Antibody Fv variants against a Pedobacter YopX domain protein

Target, a YopX protein domain-containing protein from Pedobacter: MMKLTGKIILKPFATGSKSDHDAVYLETATGDYLLQQKEDNPFECSNLESFAGKNVTVEGELTDYLFIANGVTEVE

Starting Fv: VH: QVQLVQSGAEVKKPGASVKVSCKAFGYSFLPNLIHWVRQAPGQGLEWVGWIYGLNGYTNYAQKFQGRVTMTRDTSISTAYMELSRLRSDDTAVYYCARDRFIKTALDIWGQGTMVTVSS VL: DIQMTQSPSSVSASVGDRVTIACRASESIGNDLNWYQQRPGKAPQLLIYAASTLQSGVPSRFSGSGSGTDFTLTINSLQPEDFATYYCQQDDDFPWTFGGGTKLEIK

In silico complex, binder last:
């Protein structure tokens, strides 16, 4: 179980396509990680979008460029 | 070293089912999708569907809906495609291919699995 | 479904020639177009994604252009190893669809 702290940001995904939506990322000092929950569809927006602009601590697993979020806690 | 290795050729009778495996090597399985694409002899490429490594969600082309089932086993980094109620026009090479979530292109392909359906 | 039409269906050319392959989508797909090369008896390999971005490891003699409905793959100095079938594919909407292919024969 790993914790990372950073800011939730949105990046355009599949811009102009029928799957066009904002993908949710955690912006950290070491890089941006795509955030997905276990129930998320890869071609639909995650409900983590509701944290956009907020500083959070995410708890879960990092694998390559993806952080699998099991828990998200707003900070500050 | 990044590769997808598929199970061997299959010969089936009409009405049977086939299950093809696709084992991933050299990359993280969970963040990526596996797509299945088939090619009938001498013909072009036809998309069958995808499965998400993270959670096993799928999306199937409508013509295969009800006959195809895609699964995966994350403990061995392996995706599977099962096609049921086979008919002669299902004869094809079946490929698995990786879609890196952030890239949405099929950048690594398995070697293909020939499935022959004949009476 | 978005239909992809490739032309020509086949082409013969000599080593060193410039070859152009066209792909047309039945509706606008922006730049959501990929190109694949398939050598005889082998799996397809990604050449170009997002219409014009060259995949890592692909020789610079390959290039892609176009947007919307009309796309082109160009090979600027044809080599013997370029004997293959080429497919365009749209990733704008599901189901993902491929063009019918263009078979390139080297004289």
């Amino acid at each position: 179980m790993m914790k990372l702290t950073g800011k939730i940001i949105l990046k355009p995904f599949a811009t102009g396509s029928k799957s066009d939506h904002d993908a949710v990322y955690l912006e950290t000092a070491t890089g941006d990680y795509l955030l997905q929950q276990k129930e998320d569809n890869p071609f639909e927006c995650s409900n983590l979008e509701s944290f956009a602009g907020k500083n959070v601590t995410v708890e879960g697993e990092l694998t390559d460029y993806l952080f699998i979020a099991n828990g998200v806690t707003e900070v500050e | 070293q990044v590769q997808l290795v598929q199970s061997g050729a299959e010969v089936k009778k009409p009405g049977a089912s086939v299950k093809v495996s696709c084992k991933a090597f050299g990359y993280s399985f969970l963040p990526n999708l596996i797509h299945w694409v088939r090619q009938a002899p001498g013909q072009g490429l036809e998309w069958v569907g995808w499965i998400y490594g993270l959670n096993g969600y799928t999306n199937y082309a409508q013509k295969f809906q009800g006959r195809v089932t895609m699964t995966r086993d994350t403990s061995i980094s392996t995706a599977y495609m099962e096609l049921s109620r086979l008919r002669s026009d299902d004869t094809a090479v079946y490929y698995c291919a990786r879609d890196r979530f952030i890239k949405t292109a099929l950048d690594i392909w398995g070697q293909g699995t020939m499935v022959t359906v004949s009476s | 479904d978005i239909q992809m039409t490739q032309s020509p269906s086949s082409v013969s050319a000599s080593v060193g020639d410039r070859v152009t392959i066209a792909c047309r989508a039945s509706e606008s797909i922006g730049n959501d177009l990929n190109w694949y090369q398939q050598r005889p008896g082998k799996a397809p390999q990604l050449l170009i994604y997002a219409a014009s971005t060259l995949q890592s490891g692909v020789p610079s003699r390959f290039s892609g252009s176009g947007s919307g409905t009309d796309f082109t793959l160009t090979i600027n100095s044809l080599q013997p190893e370029d004997f293959a079938t080429y497919y365009c594919q749209q990733d704008d909407d599901f189901p993902w669809t491929f063009g019918g292919g263009t078979k390139l024969e080297i004289k």

Binder residues carry H: or L: for the heavy or light chain, and unprefixed residues are the target's. Numbering is sequential along each chain. All structures and changes in binding came from computation, and none was measured.

The site was made of loops and neighbouring strands. The heavy chain covered a largely hydrophobic patch formed by F13, L34, P42, F43 and Y65, and its CDR-H2 hydrogen-bonded to the backbone from K38 to D40. The light chain reached F43 and set three acidic residues against K18.

Round 1 tried H:L33→N + H:L54→V, and the variant ranked far worse than the start. H:L33 in CDR-H1 had rested on P42 and F43, and H:L54 in CDR-H2 on I68. No reliable pose emerged, so the new contacts were unknown. A polar side chain at one site and a shorter one at the other may both have cost hydrophobic contact.

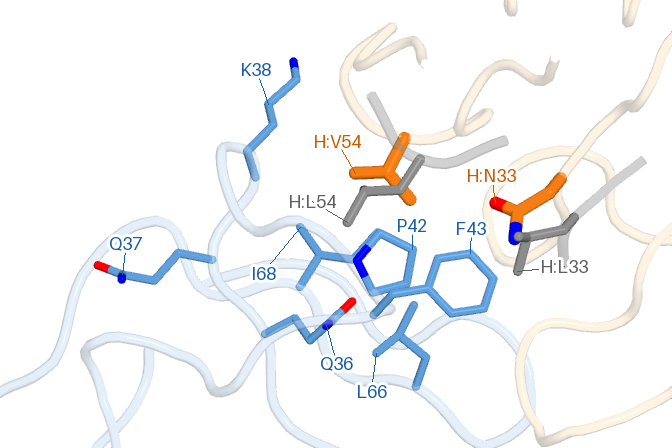
H:L33→N and H:L54→V near P42, F43 and I68, with old side chains in gray, new ones in orange and target residues in blue. The close-ups each come from a single predicted structure, whose polar contacts are dashed; the text counts only contacts that most of the models share.

In round 2, H:K103→E + L:F94→G was predicted to bind much more weakly. H:K103 in CDR-H3 had made no lasting contact, whereas L:F94 in CDR-L3 had lain against F43. Removing that ring seemed the likelier cause, although the mutations came together and the complex could not be modelled with confidence.

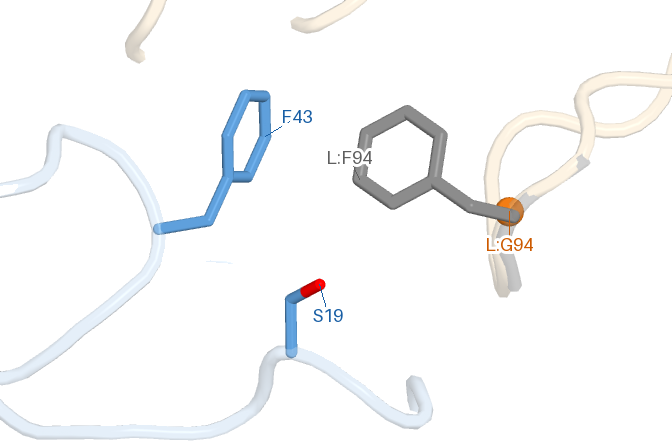
L:F94→G beside S19 and F43, with the variant laid onto the earlier design's pose.

Round 3 combined H:L33→F + H:F101→L and ranked worse. It enlarged the side chain facing P42 and F43 and shrank the CDR-H3 residue that touched F13, L34, Q36, P42 and Y65. The resulting pose was too uncertain to show which mutation mattered.

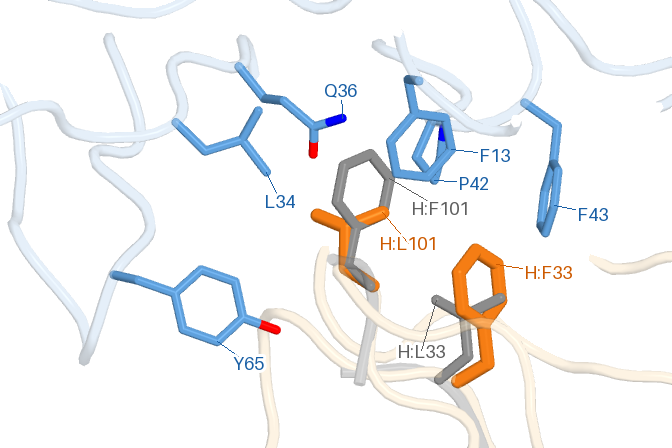
H:L33→F and H:F101→L among F13, L34, P42, F43 and Y65.

With H:N55→Q + L:D93→W, round 4 ranked far worse, leaving the start as the working design. H:N55 had hydrogen-bonded to the backbone of K38 and D40, and L:D93 had formed a salt bridge with K18. A longer amide might miss those backbone atoms, and tryptophan cannot supply the charge, but there was no trustworthy pose to check either idea.

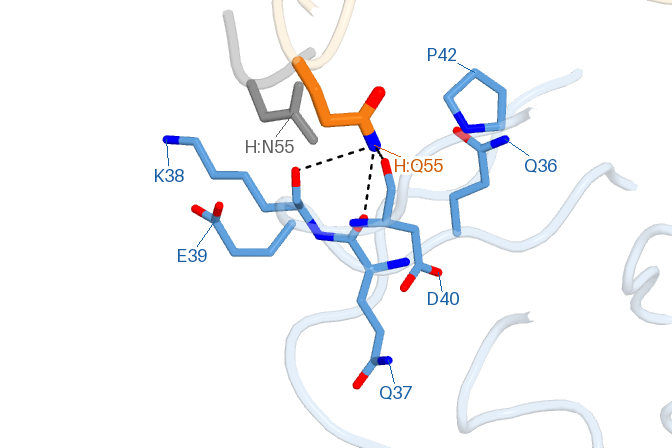
H:N55→Q beside K38, E39 and D40.

Round 5 made H:F101→L alone, which was predicted to bind much more tightly and became the working design. Leucine gave up the contacts with F13 and Q36 but kept L34, P42 and Y65, along with the hydrogen bond from its backbone to Y65. Nearby, H:R100 gained a salt bridge with D64 and H:I102 reached Y25, while H:L33 lost P42. The smaller hydrophobic side chain probably let CDR-H3 settle more comfortably. This result also pointed to H:L33→F as the liability in round 3.

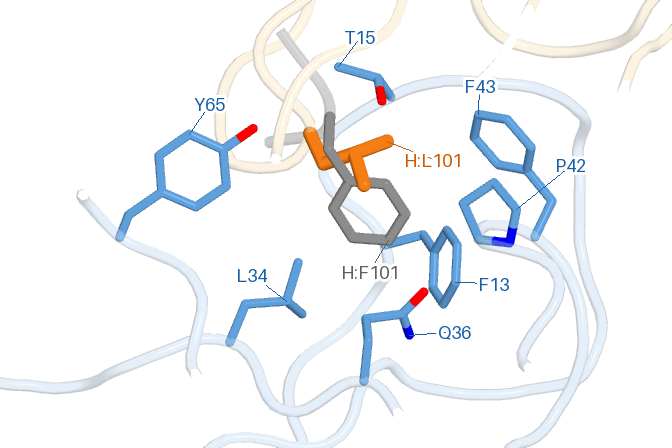
H:F101→L among F13, L34, Q36, P42 and Y65.

H:N32→M + L:F94→Q, in round 6, ranked far worse than the new working design. H:N32 had both hydrogen-bonded to Y65 and leaned on it, whereas methionine only grazed it. The backbones of H:P31 and H:L101 also lost their bonds to Y65. L:Q94 found a hydrogen bond to the G16 backbone but left F43. That bond apparently could not offset the looser hold on two aromatic residues of the target.

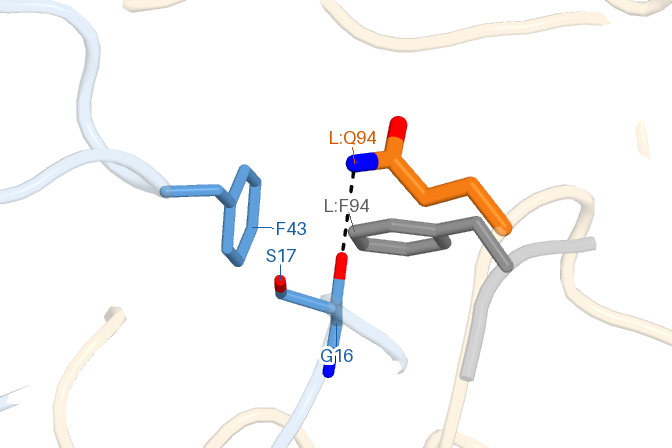
L:F94→Q near G16, S17 and F43.

Round 7 introduced H:S28→A + H:K103→E; the pair ranked better and was carried forward. H:S28 by then only brushed T63 and D64, and alanine did the same. H:K103 had been in marginal contact with A14 and T15, and glutamate had no steady partner. These contacts did not explain the gain or favor either mutation.

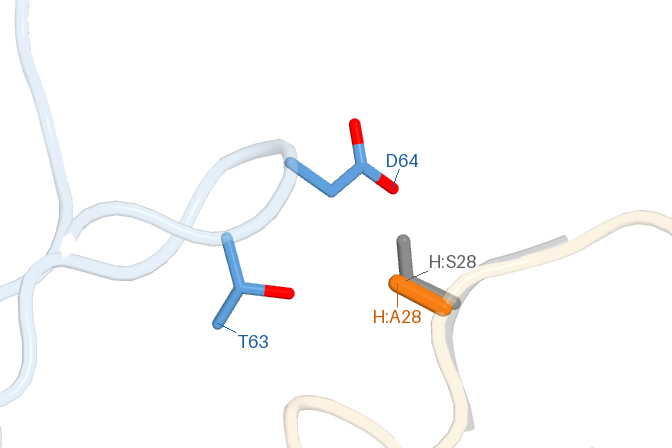
H:S28→A next to T63 and D64.

In round 8, H:D99→Q + L:D32→N was predicted to bind more tightly, and both mutations joined the working design. In CDR-L1, L:D32 had merely skimmed T15 and S17, while asparagine hydrogen-bonded to the T15 backbone and sat against S17. H:D99 had lacked a stable contact, and glutamine lightly touched F13 and F43. Elsewhere H:L33 regained P42, H:L101 reached Q36 and L:W96 met F43. Neutral amides may have suited these uncharged surfaces better than carboxylates, which are costly to remove from water, though neither mutation was tested alone.

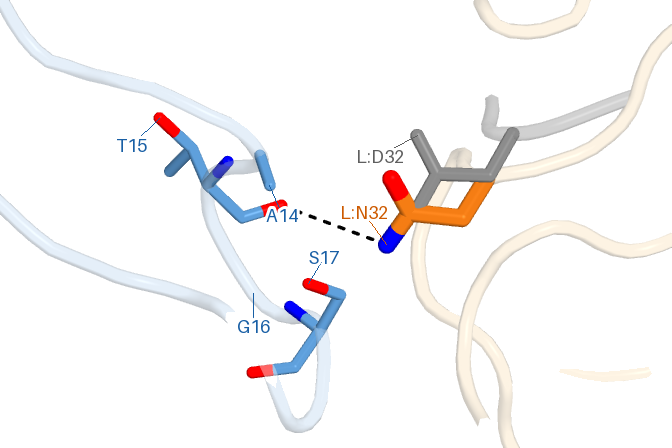
L:D32→N beside the target loop from A14 to S17.

Round 9, H:Q99→L + H:L101→Y, ranked far worse. H:L99 made only faint contact with F43. Tyrosine traded Q36 for F13 and added a hydrogen bond to the P42 backbone, but H:T104 lost F13 and L:N32 lost its bond to T15. As with the original phenylalanine, a ring at H:101 may have been too bulky for its neighbours to seat well, although the mutation at H:99 could have shared the blame.

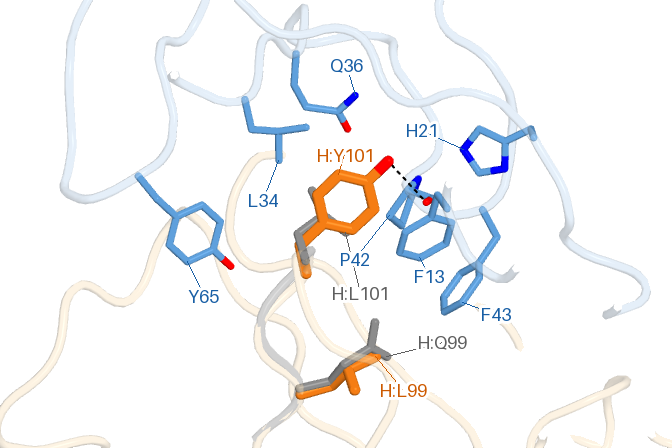
H:Q99→L and H:L101→Y among F13, L34, P42, F43 and Y65.

H:L30→I left the ranking essentially unchanged in round 10 and was not kept. Leucine had only grazed I68, and isoleucine grazed both T63 and I68. At this edge of the interface, the branching of the side chain seemed to matter little.

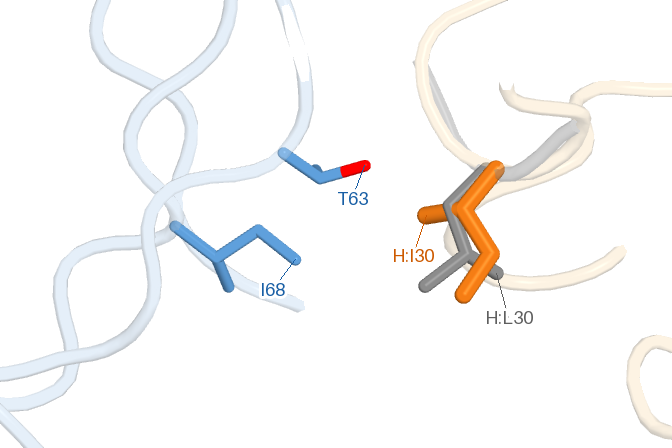
H:L30→I near T63 and I68.

Round 11 tried L:N31→S + L:F94→Y, which was predicted to bind more weakly. Serine dropped a slight contact with T15, and tyrosine only brushed S19 and F43 where phenylalanine had packed against F43. The bond from L:N32 to T15 and the salt bridge from L:D92 to K18 also disappeared, although CDR-H3 picked up contacts with F43 and L34. The added hydroxyl may have nudged the light chain, but its effect could not be separated from the serine's.

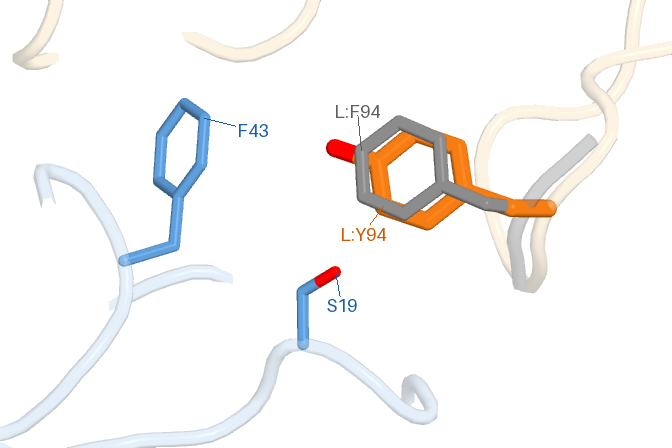
L:F94→Y beside S19 and F43.

For round 12 the mutations were H:Q99→R + L:N32→D, and the result ranked far worse. Restoring aspartate removed the bond to the T15 backbone and loosened the contact with S17, while arginine found no stable partner. Heavy-chain contacts with P42, Q36 and F13 were lost too, and a salt bridge from L:D93 to K18 did not compensate. Together with round 8, this suggested that charge was unwelcome at one or both positions.

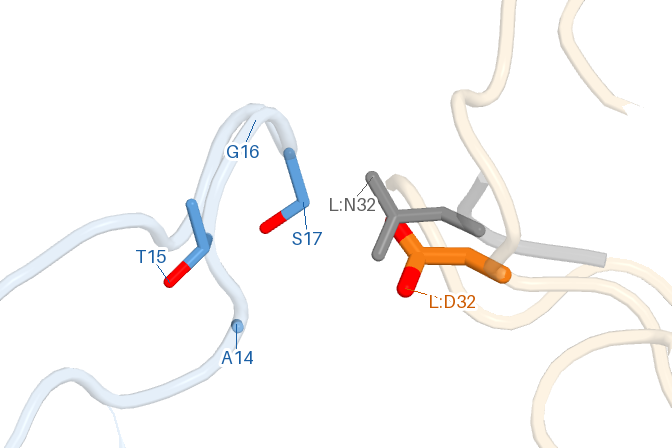
L:N32→D near T15, G16 and S17.

The single mutation of round 13, H:L101→D, was predicted to bind much more weakly. Leucine had nestled among L34, Q36, P42 and Y65, whereas aspartate scarcely reached Y25 and Y65. The backbones of both this residue and H:P31 lost their hydrogen bonds to Y65. Since aspartate is branched much like leucine, the likely problem was a charge in a mostly hydrophobic pocket.

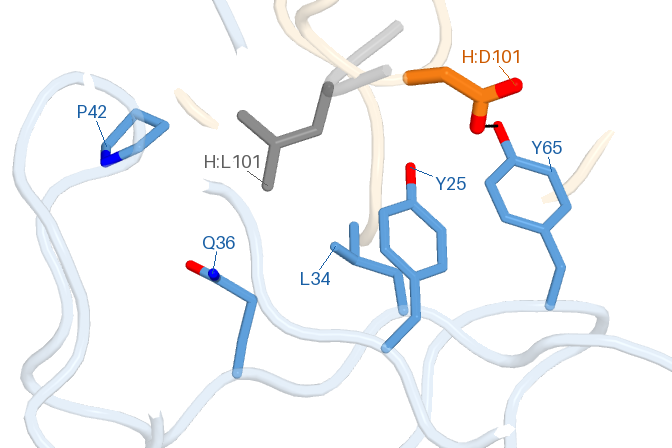
H:L101→D among Y25, L34, Q36, P42 and Y65.

Round 14 paired H:Y57→R + H:Q99→I and ranked far worse. Arginine kept the hydrogen bond to the E39 backbone and the contact with N41, but lost the tyrosine's packing against E39 and D40 and formed no salt bridge with either. Isoleucine made no steady contact, H:L101 lost Q36, and L:N32 again lost its bond to T15. A flat ring may have served this acidic loop better than an opposite charge, though the loss of H:Q99 could also have contributed.

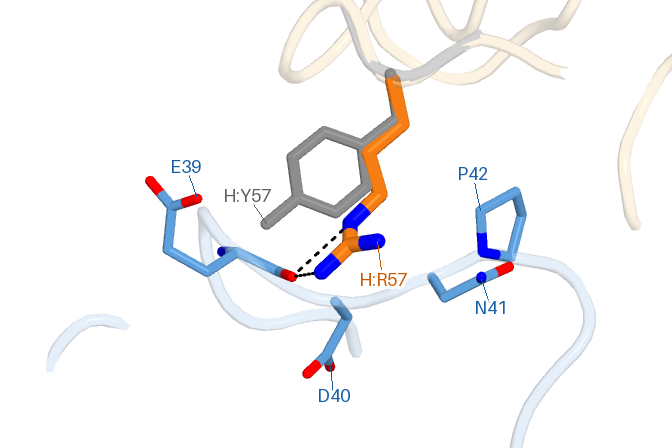
H:Y57→R beside E39, D40 and N41.

In round 15, H:L33→Y was predicted to bind far more weakly. Tyrosine retained the contacts with P42 and F43 and added a hydrogen bond to N41, and CDR-H3 gained contacts with F43 and L66. However, packing was lost between H:N32 and Y65, H:W50 and P42, and H:Y57 and D40. The larger ring probably displaced its neighbours, consistent with phenylalanine at this position in round 3.

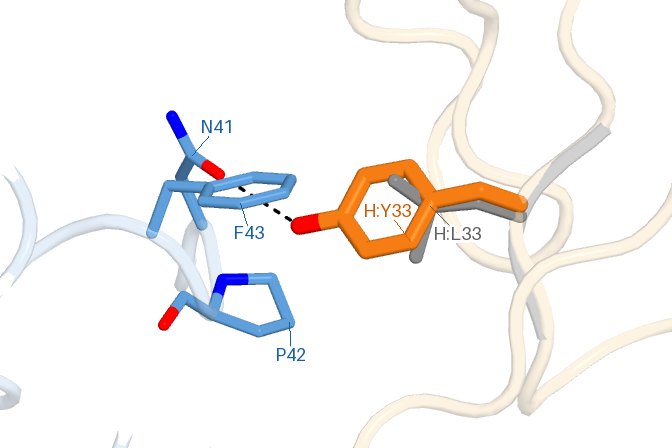
H:L33→Y near N41, P42 and F43.

The best design overall was the working design from round 8, carrying H:S28→A + H:D99→Q + H:F101→L + H:K103→E + L:D32→N. It ranked far better than the start, and its interface was modelled with confidence.

Final Fv: VH: QVQLVQSGAEVKKPGASVKVSCKAFGYAFLPNLIHWVRQAPGQGLEWVGWIYGLNGYTNYAQKFQGRVTMTRDTSISTAYMELSRLRSDDTAVYYCARQRLIETALDIWGQGTMVTVSS VL: DIQMTQSPSSVSASVGDRVTIACRASESIGNNLNWYQQRPGKAPQLLIYAASTLQSGVPSRFSGSGSGTDFTLTINSLQPEDFATYYCQQDDDFPWTFGGGTKLEIK

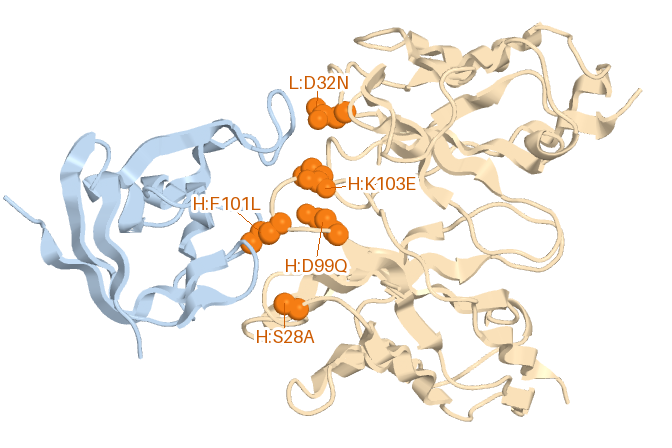
The whole final complex, with the target in pale blue, the binder in pale orange and the side chains that differ from the start as orange spheres.

Against this target, the predictions favored medium-sized aliphatic side chains at the centre: leucine at H:101 against L34, P42 and Y65, and leucine at H:33 against P42 and F43. Aromatic rings at either position, or aspartate at H:101, ranked worse, even when a ring brought an extra hydrogen bond. These were the firmest lessons, because single mutations supported them.

On the less direct evidence of paired mutations, the predictions favored phenylalanine at L:94 for F43, tyrosine at H:57 along E39 to N41, and glutamine at H:99 over charged or aliphatic residues. They also favored asparagine at H:32, H:55 and L:32, bonding respectively to Y65, the backbone of K38 and D40, and the backbone of T15. The best model further kept H:W50 and H:Y52 against P42, and the acidic L:E27, L:D92 and L:D93 around K18. The changes to avoid, by these predictions, were those that crowded or charged the hydrophobic centre or broke the hydrogen bonds to Y65.